Side-chain changes in a minibinder against a DUF559 domain-containing protein

Target, a DUF559 domain-containing protein from Alphaproteobacteria: MRAPVLTQKRARSLRRAMTPPEAALWLRLRARKPGRSTFRRQHAVGPYILDFYCAALRLAVEIDGSTHLSEDAAAHDARRTAWLNAQGIEVIRIPAVDVLRDADTAAEYIWQVAAARLASRAQIP

Starting binder, 65 residues: MSVEELRREIAKIIRRIIRIVRKRGGSPHLLEFLQFVVPKNNSSSDLERLLKRLRRMLEELEREQ

A model of the two together, with the target as the first chain:
Amino acid sequence: MRAPVLTQKRARSLRRAMTPPEAALWLRLRARKPGRSTFRRQHAVGPYILDFYCAALRLAVEIDGSTHLSEDAAAHDARRTAWLNAQGIEVIRIPAVDVLRDADTAAEYIWQVAAARLASRAQIP
Amino acid sequence: MSVEELRREIAKIIRRIIRIVRKRGGSPHLLEFLQFVVPKNNSSSDLERLLKRLRRMLEELEREQ
């Protein structure tokens, strides 16, 4: 499976072509604050590309733009989530409409999940 | 304020904001997600920041009435 030029063009295009909800959420997630972990955009993990990913916490954030799912699409989403969970990656899915309605609250929700996950990892004996 | 007291105050304010948002035909989904995750947060400083933000949000909503 070698298509490095095409794959690279697709990855660059996805990173540069943010949708409005992705752009709004990124503005909040990229804001650096002492003690907060860093998110990356369009991060590849195994066979998947994640909308946002924090490697330090193994926390993925997915913006869900679909308002209706076929059985095939729902099954694919379930296998994607199961595979990511098996790698120790927690996945947050936020509907695009909710991000557009209130990106500040969406970012706060993400940071609350991050804080809970950080606290849990620090307490492992 | 203890972590349990902070969680209780946050839940109370979120419920009030949810009522206002629903009455205005809005979507409370993100606030409902916050209610699920807050009991998992043991950091009083994180919870204090969230409480301050929620209080400001409630004040703004009530002023618009």

The site was a largely helical surface of the target, with acidic D98 and E108 near T105, A106, Y109, Q112, V113 and A116. The binder faced it mainly with helices 2 and 3. All structures and binding outcomes were computed from models, and none was measured. Each trial changed the best design so far and was compared with it.

Trial 1. With L30N, K40W, L50A and R53F, the binder was predicted to grip the target worse. In helix 2, L30 had rested on target D98, T105 and A106, and K40 on A116. In helix 3, L50 had lain against target E108 and Q112, and R53 against D104 and E108. The variant had no reliable bound model, but replacing both leucines may have cost nonpolar contact.

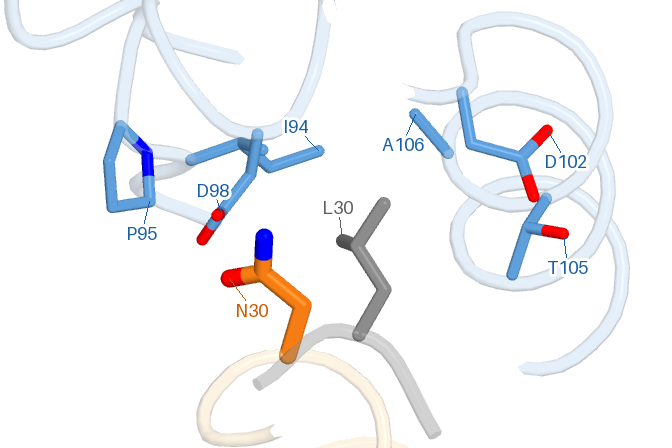
Binder L30N overlaid on the earlier pose near target D98, T105 and A106, with the old side chain gray, the new one orange and target residues blue. In every panel, a dashed line is a polar contact in that particular model; the text goes by what most predictions agree on, which may be fewer bonds.

Trial 2. For L30A, K40E, D46E and L47E, predicted binding deteriorated. No pose was dependable. Alanine would fill less of L30's space, and added acids might suit an already acidic site poorly. D46 and L47, in helix 3, had only grazed the target around Q112.

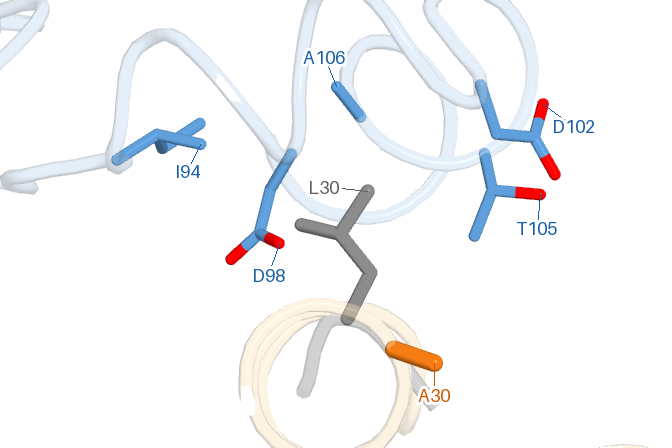
Binder L30A overlaid on the earlier pose near target D98, T105 and A106.

Trial 3. When H29V and L34N were introduced into helix 2, modelled binding weakened. H29 had brushed target D98, while L34 had sat against Y109 and Q112. The new placement was uncertain, though a polar asparagine would plausibly cover the tyrosine ring less well.

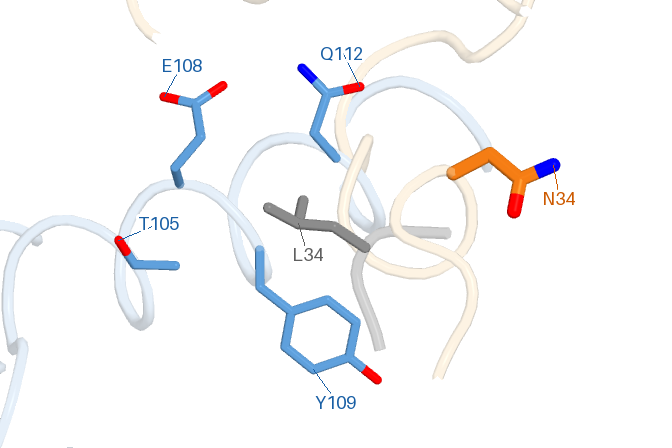
Binder L34N overlaid on the earlier pose near target Y109 and Q112.

Trial 4. S2N with L34I appeared detrimental to predicted binding. S2, near the binder's N terminus, had no consistent target contact, and isoleucine preserved the nonpolar character facing target Y109. Without a trustworthy pose, the loss went unexplained.

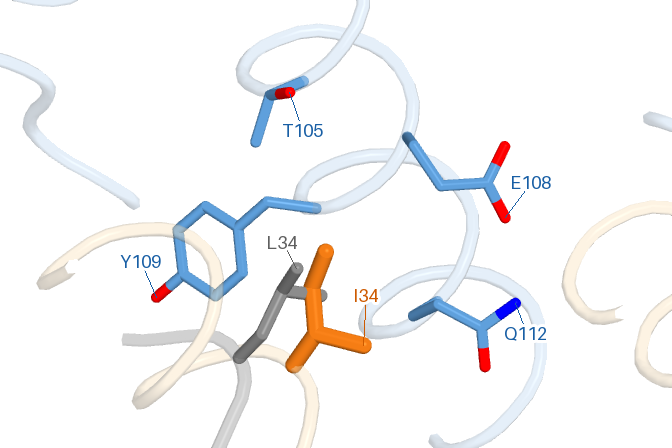
Binder L34I near target E108, Y109 and Q112.

Trial 5. Upon L31F and N42P, the complex was predicted to form less readily. Neither L31 in helix 2 nor N42 in the following loop had touched the target steadily. The variant could not be placed reliably, and proline may have constrained the loop.

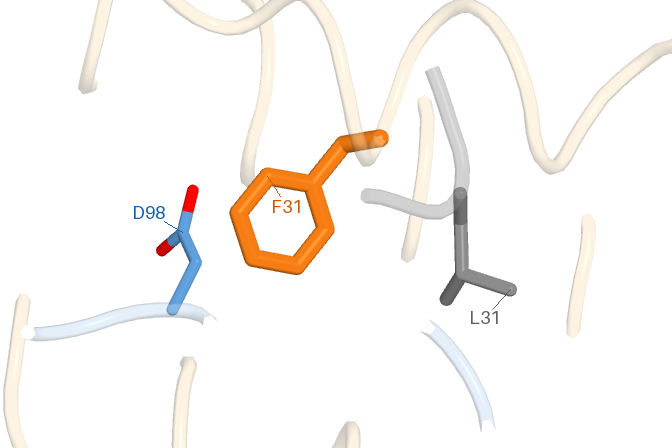
Binder L31F near target D98.

Trial 6. With L34I and L47F, the binder's modelled grip was worse. The changes put a branched side chain beside target Y109 and a bulky ring at the fringe near Q112. The pose was again unresolved, so neither could be singled out.

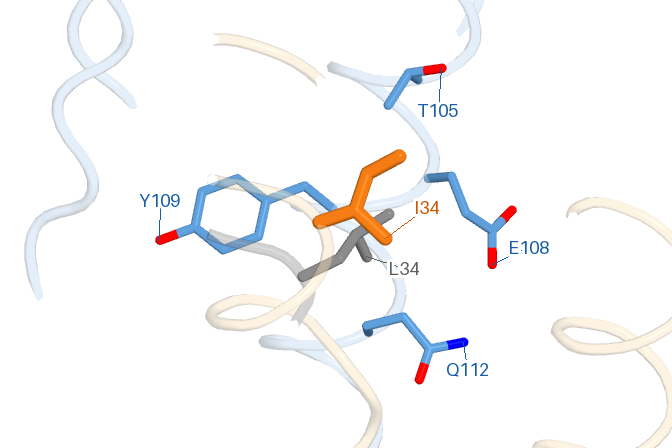
Binder L34I overlaid on the earlier pose near target Y109 and Q112.

Trial 7. For K40Q, N42H, L47I and L50P, computed binding declined. No convincing pose emerged. Proline lacks the backbone hydrogen-bond donor a helix needs, so it may have distorted helix 3 where L50 had met target E108 and Q112. The starting binder remained the best design so far.

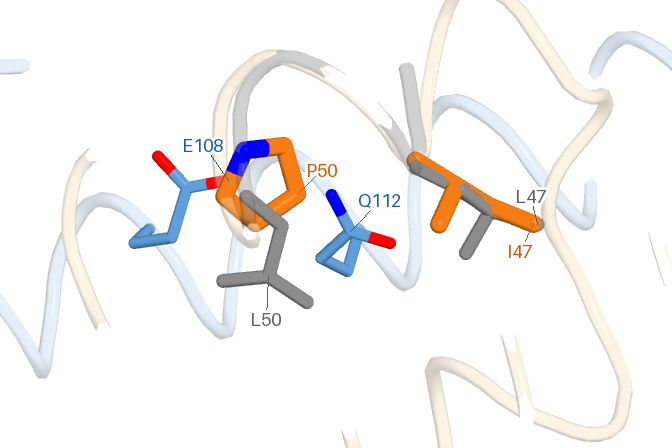
Binder L50P and L47I overlaid on the earlier pose near target E108 and Q112.

Trial 8. When F33K and P39G were introduced, predicted binding improved. K33 lay against target Y109 as F33 had, which lysine's long hydrocarbon stem allows. Position 39 made no lasting target contact before or after. These contacts did not explain the gain, though removing a proline may have eased strain in helix 2. Both changes were carried forward.

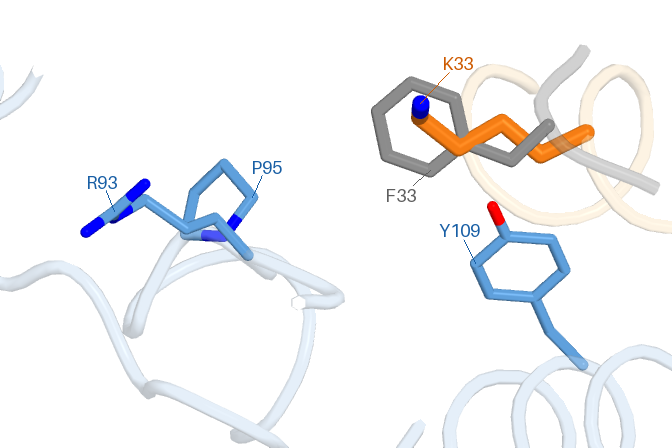
Binder F33K near target R93, P95 and Y109.

Trial 9. L34I with K40R appeared beneficial to predicted binding. L34 had by now settled against target E108 and Q112, whereas I34 met E108 and Y109. The longer R40 rested on target A116, which K40 had only skimmed in the preceding design. Binder N42 gained contact with target A119, and binder V38 lost contact with Q112. Both changes were kept. Given trials 4 and 6, the value of L34I seemed to depend on the changes around it.

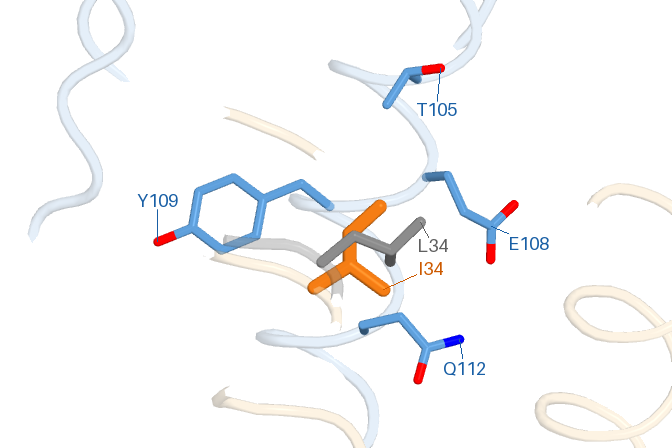
Binder L34I near target T105, E108, Y109 and Q112.

Trial 10. Upon V37P and L50R, the complex was predicted to form far less readily. V37 had nestled among target Y109, Q112 and V113, and L50 against E108 and Q112. No pose was credible. A proline within helix 2 and a charge in place of leucine were both plausible causes.

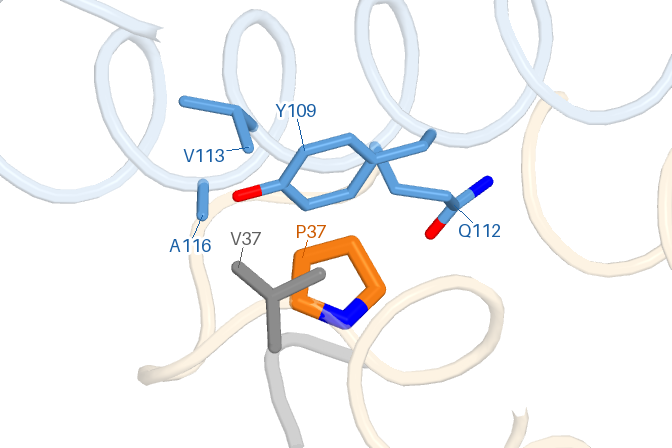
Binder V37P overlaid on the earlier pose near target Y109, Q112 and V113.

Trial 11. With I14L and H29R, the binder was predicted to grip better. H29 had come to touch target P95 and hydrogen-bond to D98, while R29 formed a salt bridge with D98. Arginine's dependable positive charge probably suited that aspartate. Position 14, in helix 1, stayed off the interface, although an indirect contribution was not excluded. Both changes were retained.

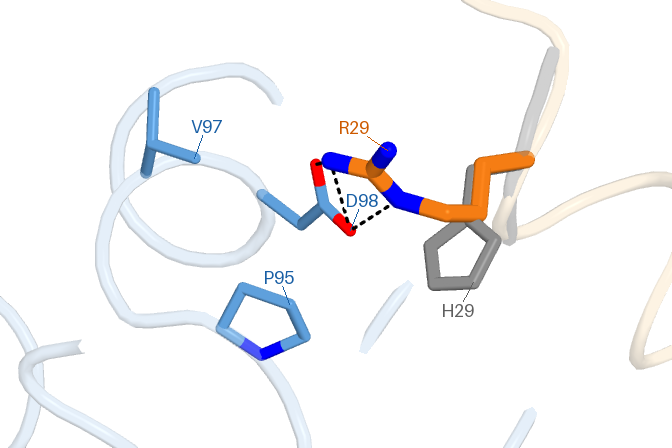
Binder H29R near target P95, V97 and D98.

Trial 12. For R16K and L31F, predicted binding was essentially unchanged. Position 16, in helix 1, had no regular target contact either way. L31 now lay against target T105, and the larger phenylalanine kept that contact without finding another partner. Neither change was adopted.

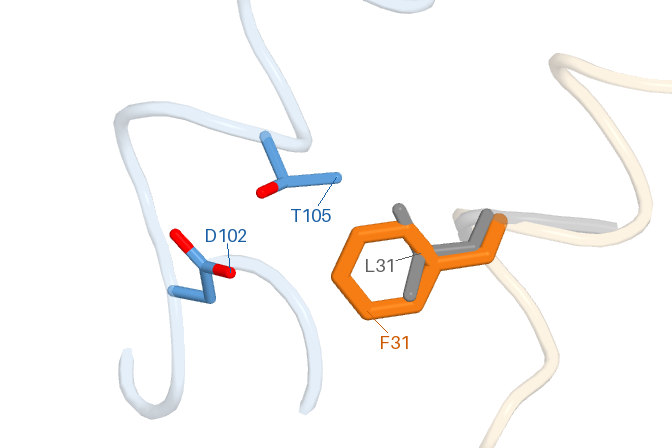
Binder L31F near target D102 and T105.

Trial 13. When I13T and F36Q were introduced, modelled binding stayed about the same. These positions, in helices 1 and 2, did not engage the target steadily in either form, which may explain why polar replacements were tolerated. The best design so far stood.

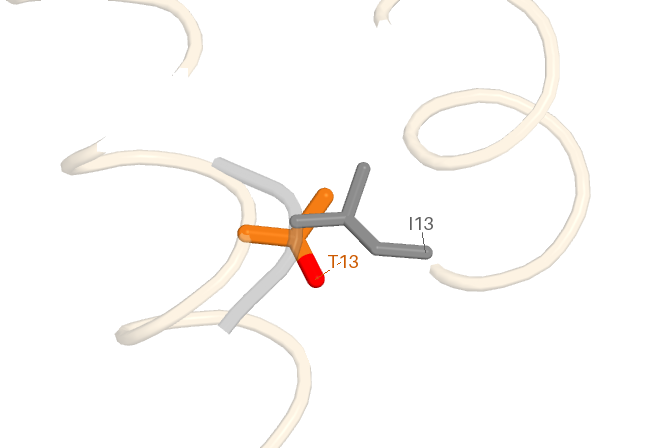
Binder I13T, with no target residue close enough to be drawn.

Trial 14. K33R with L50K appeared strongly detrimental to predicted binding. The pose became unreliable. Arginine conserved the charge beside target Y109, whereas lysine replaced a nonpolar side chain against E108 and Q112. L50K was therefore the likelier cause, but it was not tested alone.

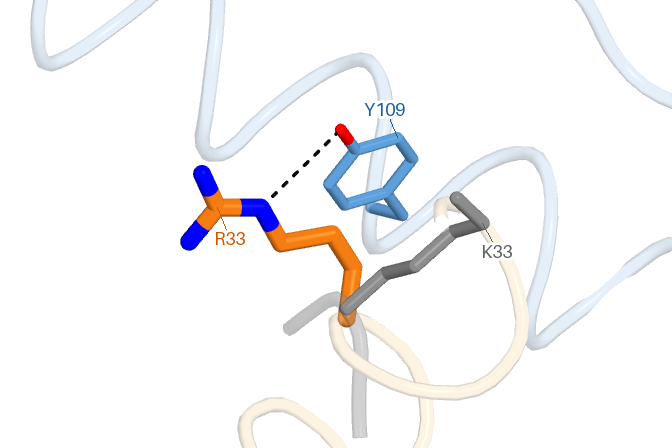
Binder K33R near target Y109.

Trial 15. Upon K33F and I34W, the complex was expected to form much less readily. Both old residues had touched target Y109, and I34 also E108. With no dependable pose, crowding by the adjacent aromatic side chains was only a possibility. F33 had fitted in the starting design, which cast more suspicion on tryptophan.

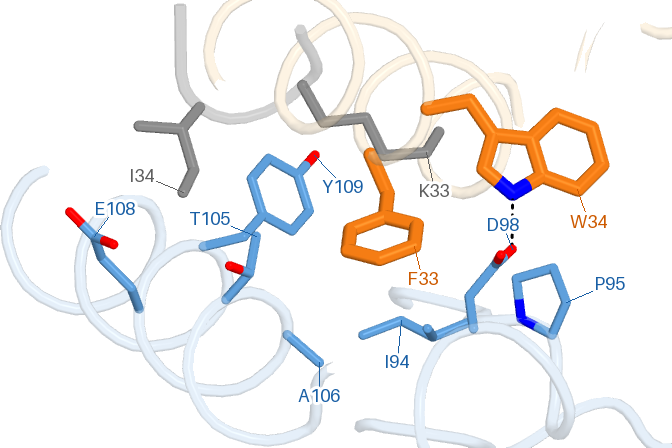
Binder K33F and I34W near target T105, E108 and Y109.

Trial 16. With R7H, L31F, R53K and M57K, the binder's predicted grip was better. In helix 3, M57 had scarcely reached target T105, whereas K57 formed a salt bridge with D102. K53 preserved R53's salt bridge with target E108, but gave up hydrogen bonds to T105 and the D104 backbone and sat near the like-charged R36. F31 remained on target T105, position 7 in helix 1 stayed out of contact, and binder N42 left target A119. The new charge pair with D102 was a plausible source of the gain, though it was not isolated. All four changes were kept.

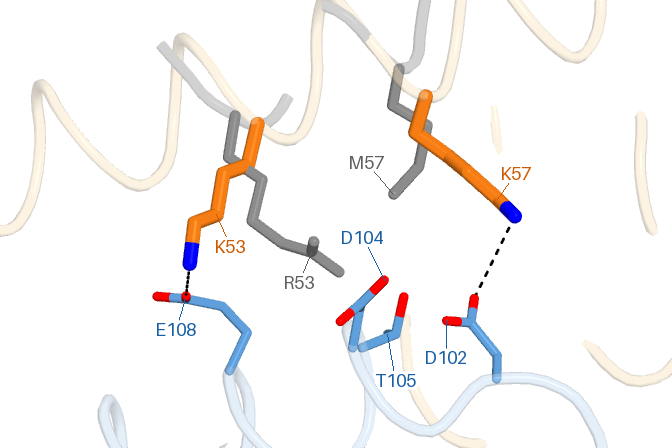
Binder R53K and M57K near target D102, D104, T105 and E108.

Trial 17. For F31Y and L50R, predicted binding deteriorated sharply. Y31 stayed on target T105 and added hydrogen bonds to D102 and T105, while R50 formed a salt bridge with E108. However, position 50 lost contact with target Q112, and binder V37 with V113. Binder R29 also moved away from the like-charged target R101. The polar gains may not have repaid the lost packing and the cost of shedding water from these groups. Both changes were discarded.

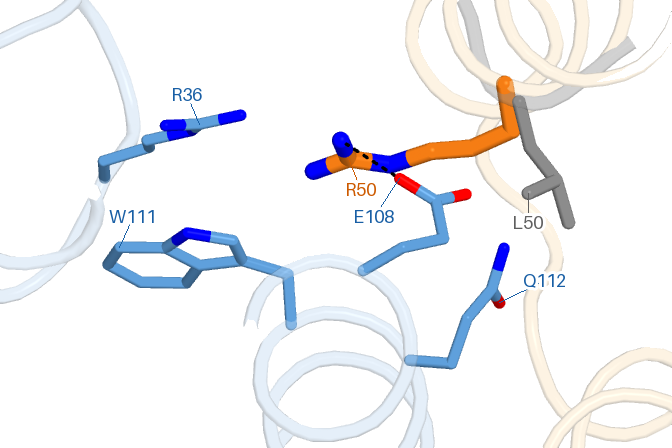
Binder L50R near target R36, E108, W111 and Q112.

The best design overall came from trial 16. It was predicted to bind far better than the start, with a confidently modelled interface, and carried R7H, I14L, H29R, L31F, F33K, L34I, P39G, K40R, R53K and M57K.

Final binder: MSVEELHREIAKILRRIIRIVRKRGGSPRLFEKIQFVVGRNNSSSDLERLLKKLRRKLEELEREQ

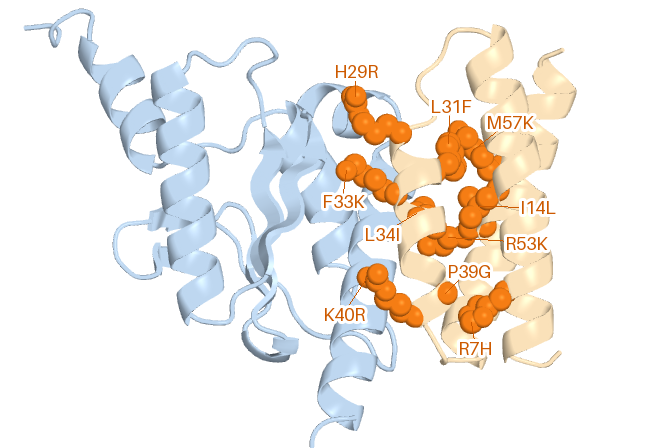
The whole final complex, with the target pale blue, the binder pale orange and side chains that differ from the start shown as orange spheres.

The predictions favored a nonpolar center bordered by positive charges. In the center, binder L30 covered target D98, T105 and A106, and either leucine or phenylalanine at 31 met T105. The medium-sized aliphatic residues I34, V37 and L50 covered target E108, Y109, Q112 and V113. Long basic side chains suited the border: binder R29, K53 and K57 paired with target D98, E108 and D102, respectively, while K33 lay on Y109 and R40 on A116. Binder N41 supplied a hydrogen bond to target Q112.

The predictions disfavored variants that replaced L30 or L50, put asparagine or tryptophan at 34, or introduced proline at 37, 42 or 50, although each such change came with others. In particular, every variant with a positive charge at 50 fared far worse, even when that charge reached target E108. The modelled preference was to keep the central packing intact and form salt bridges around it.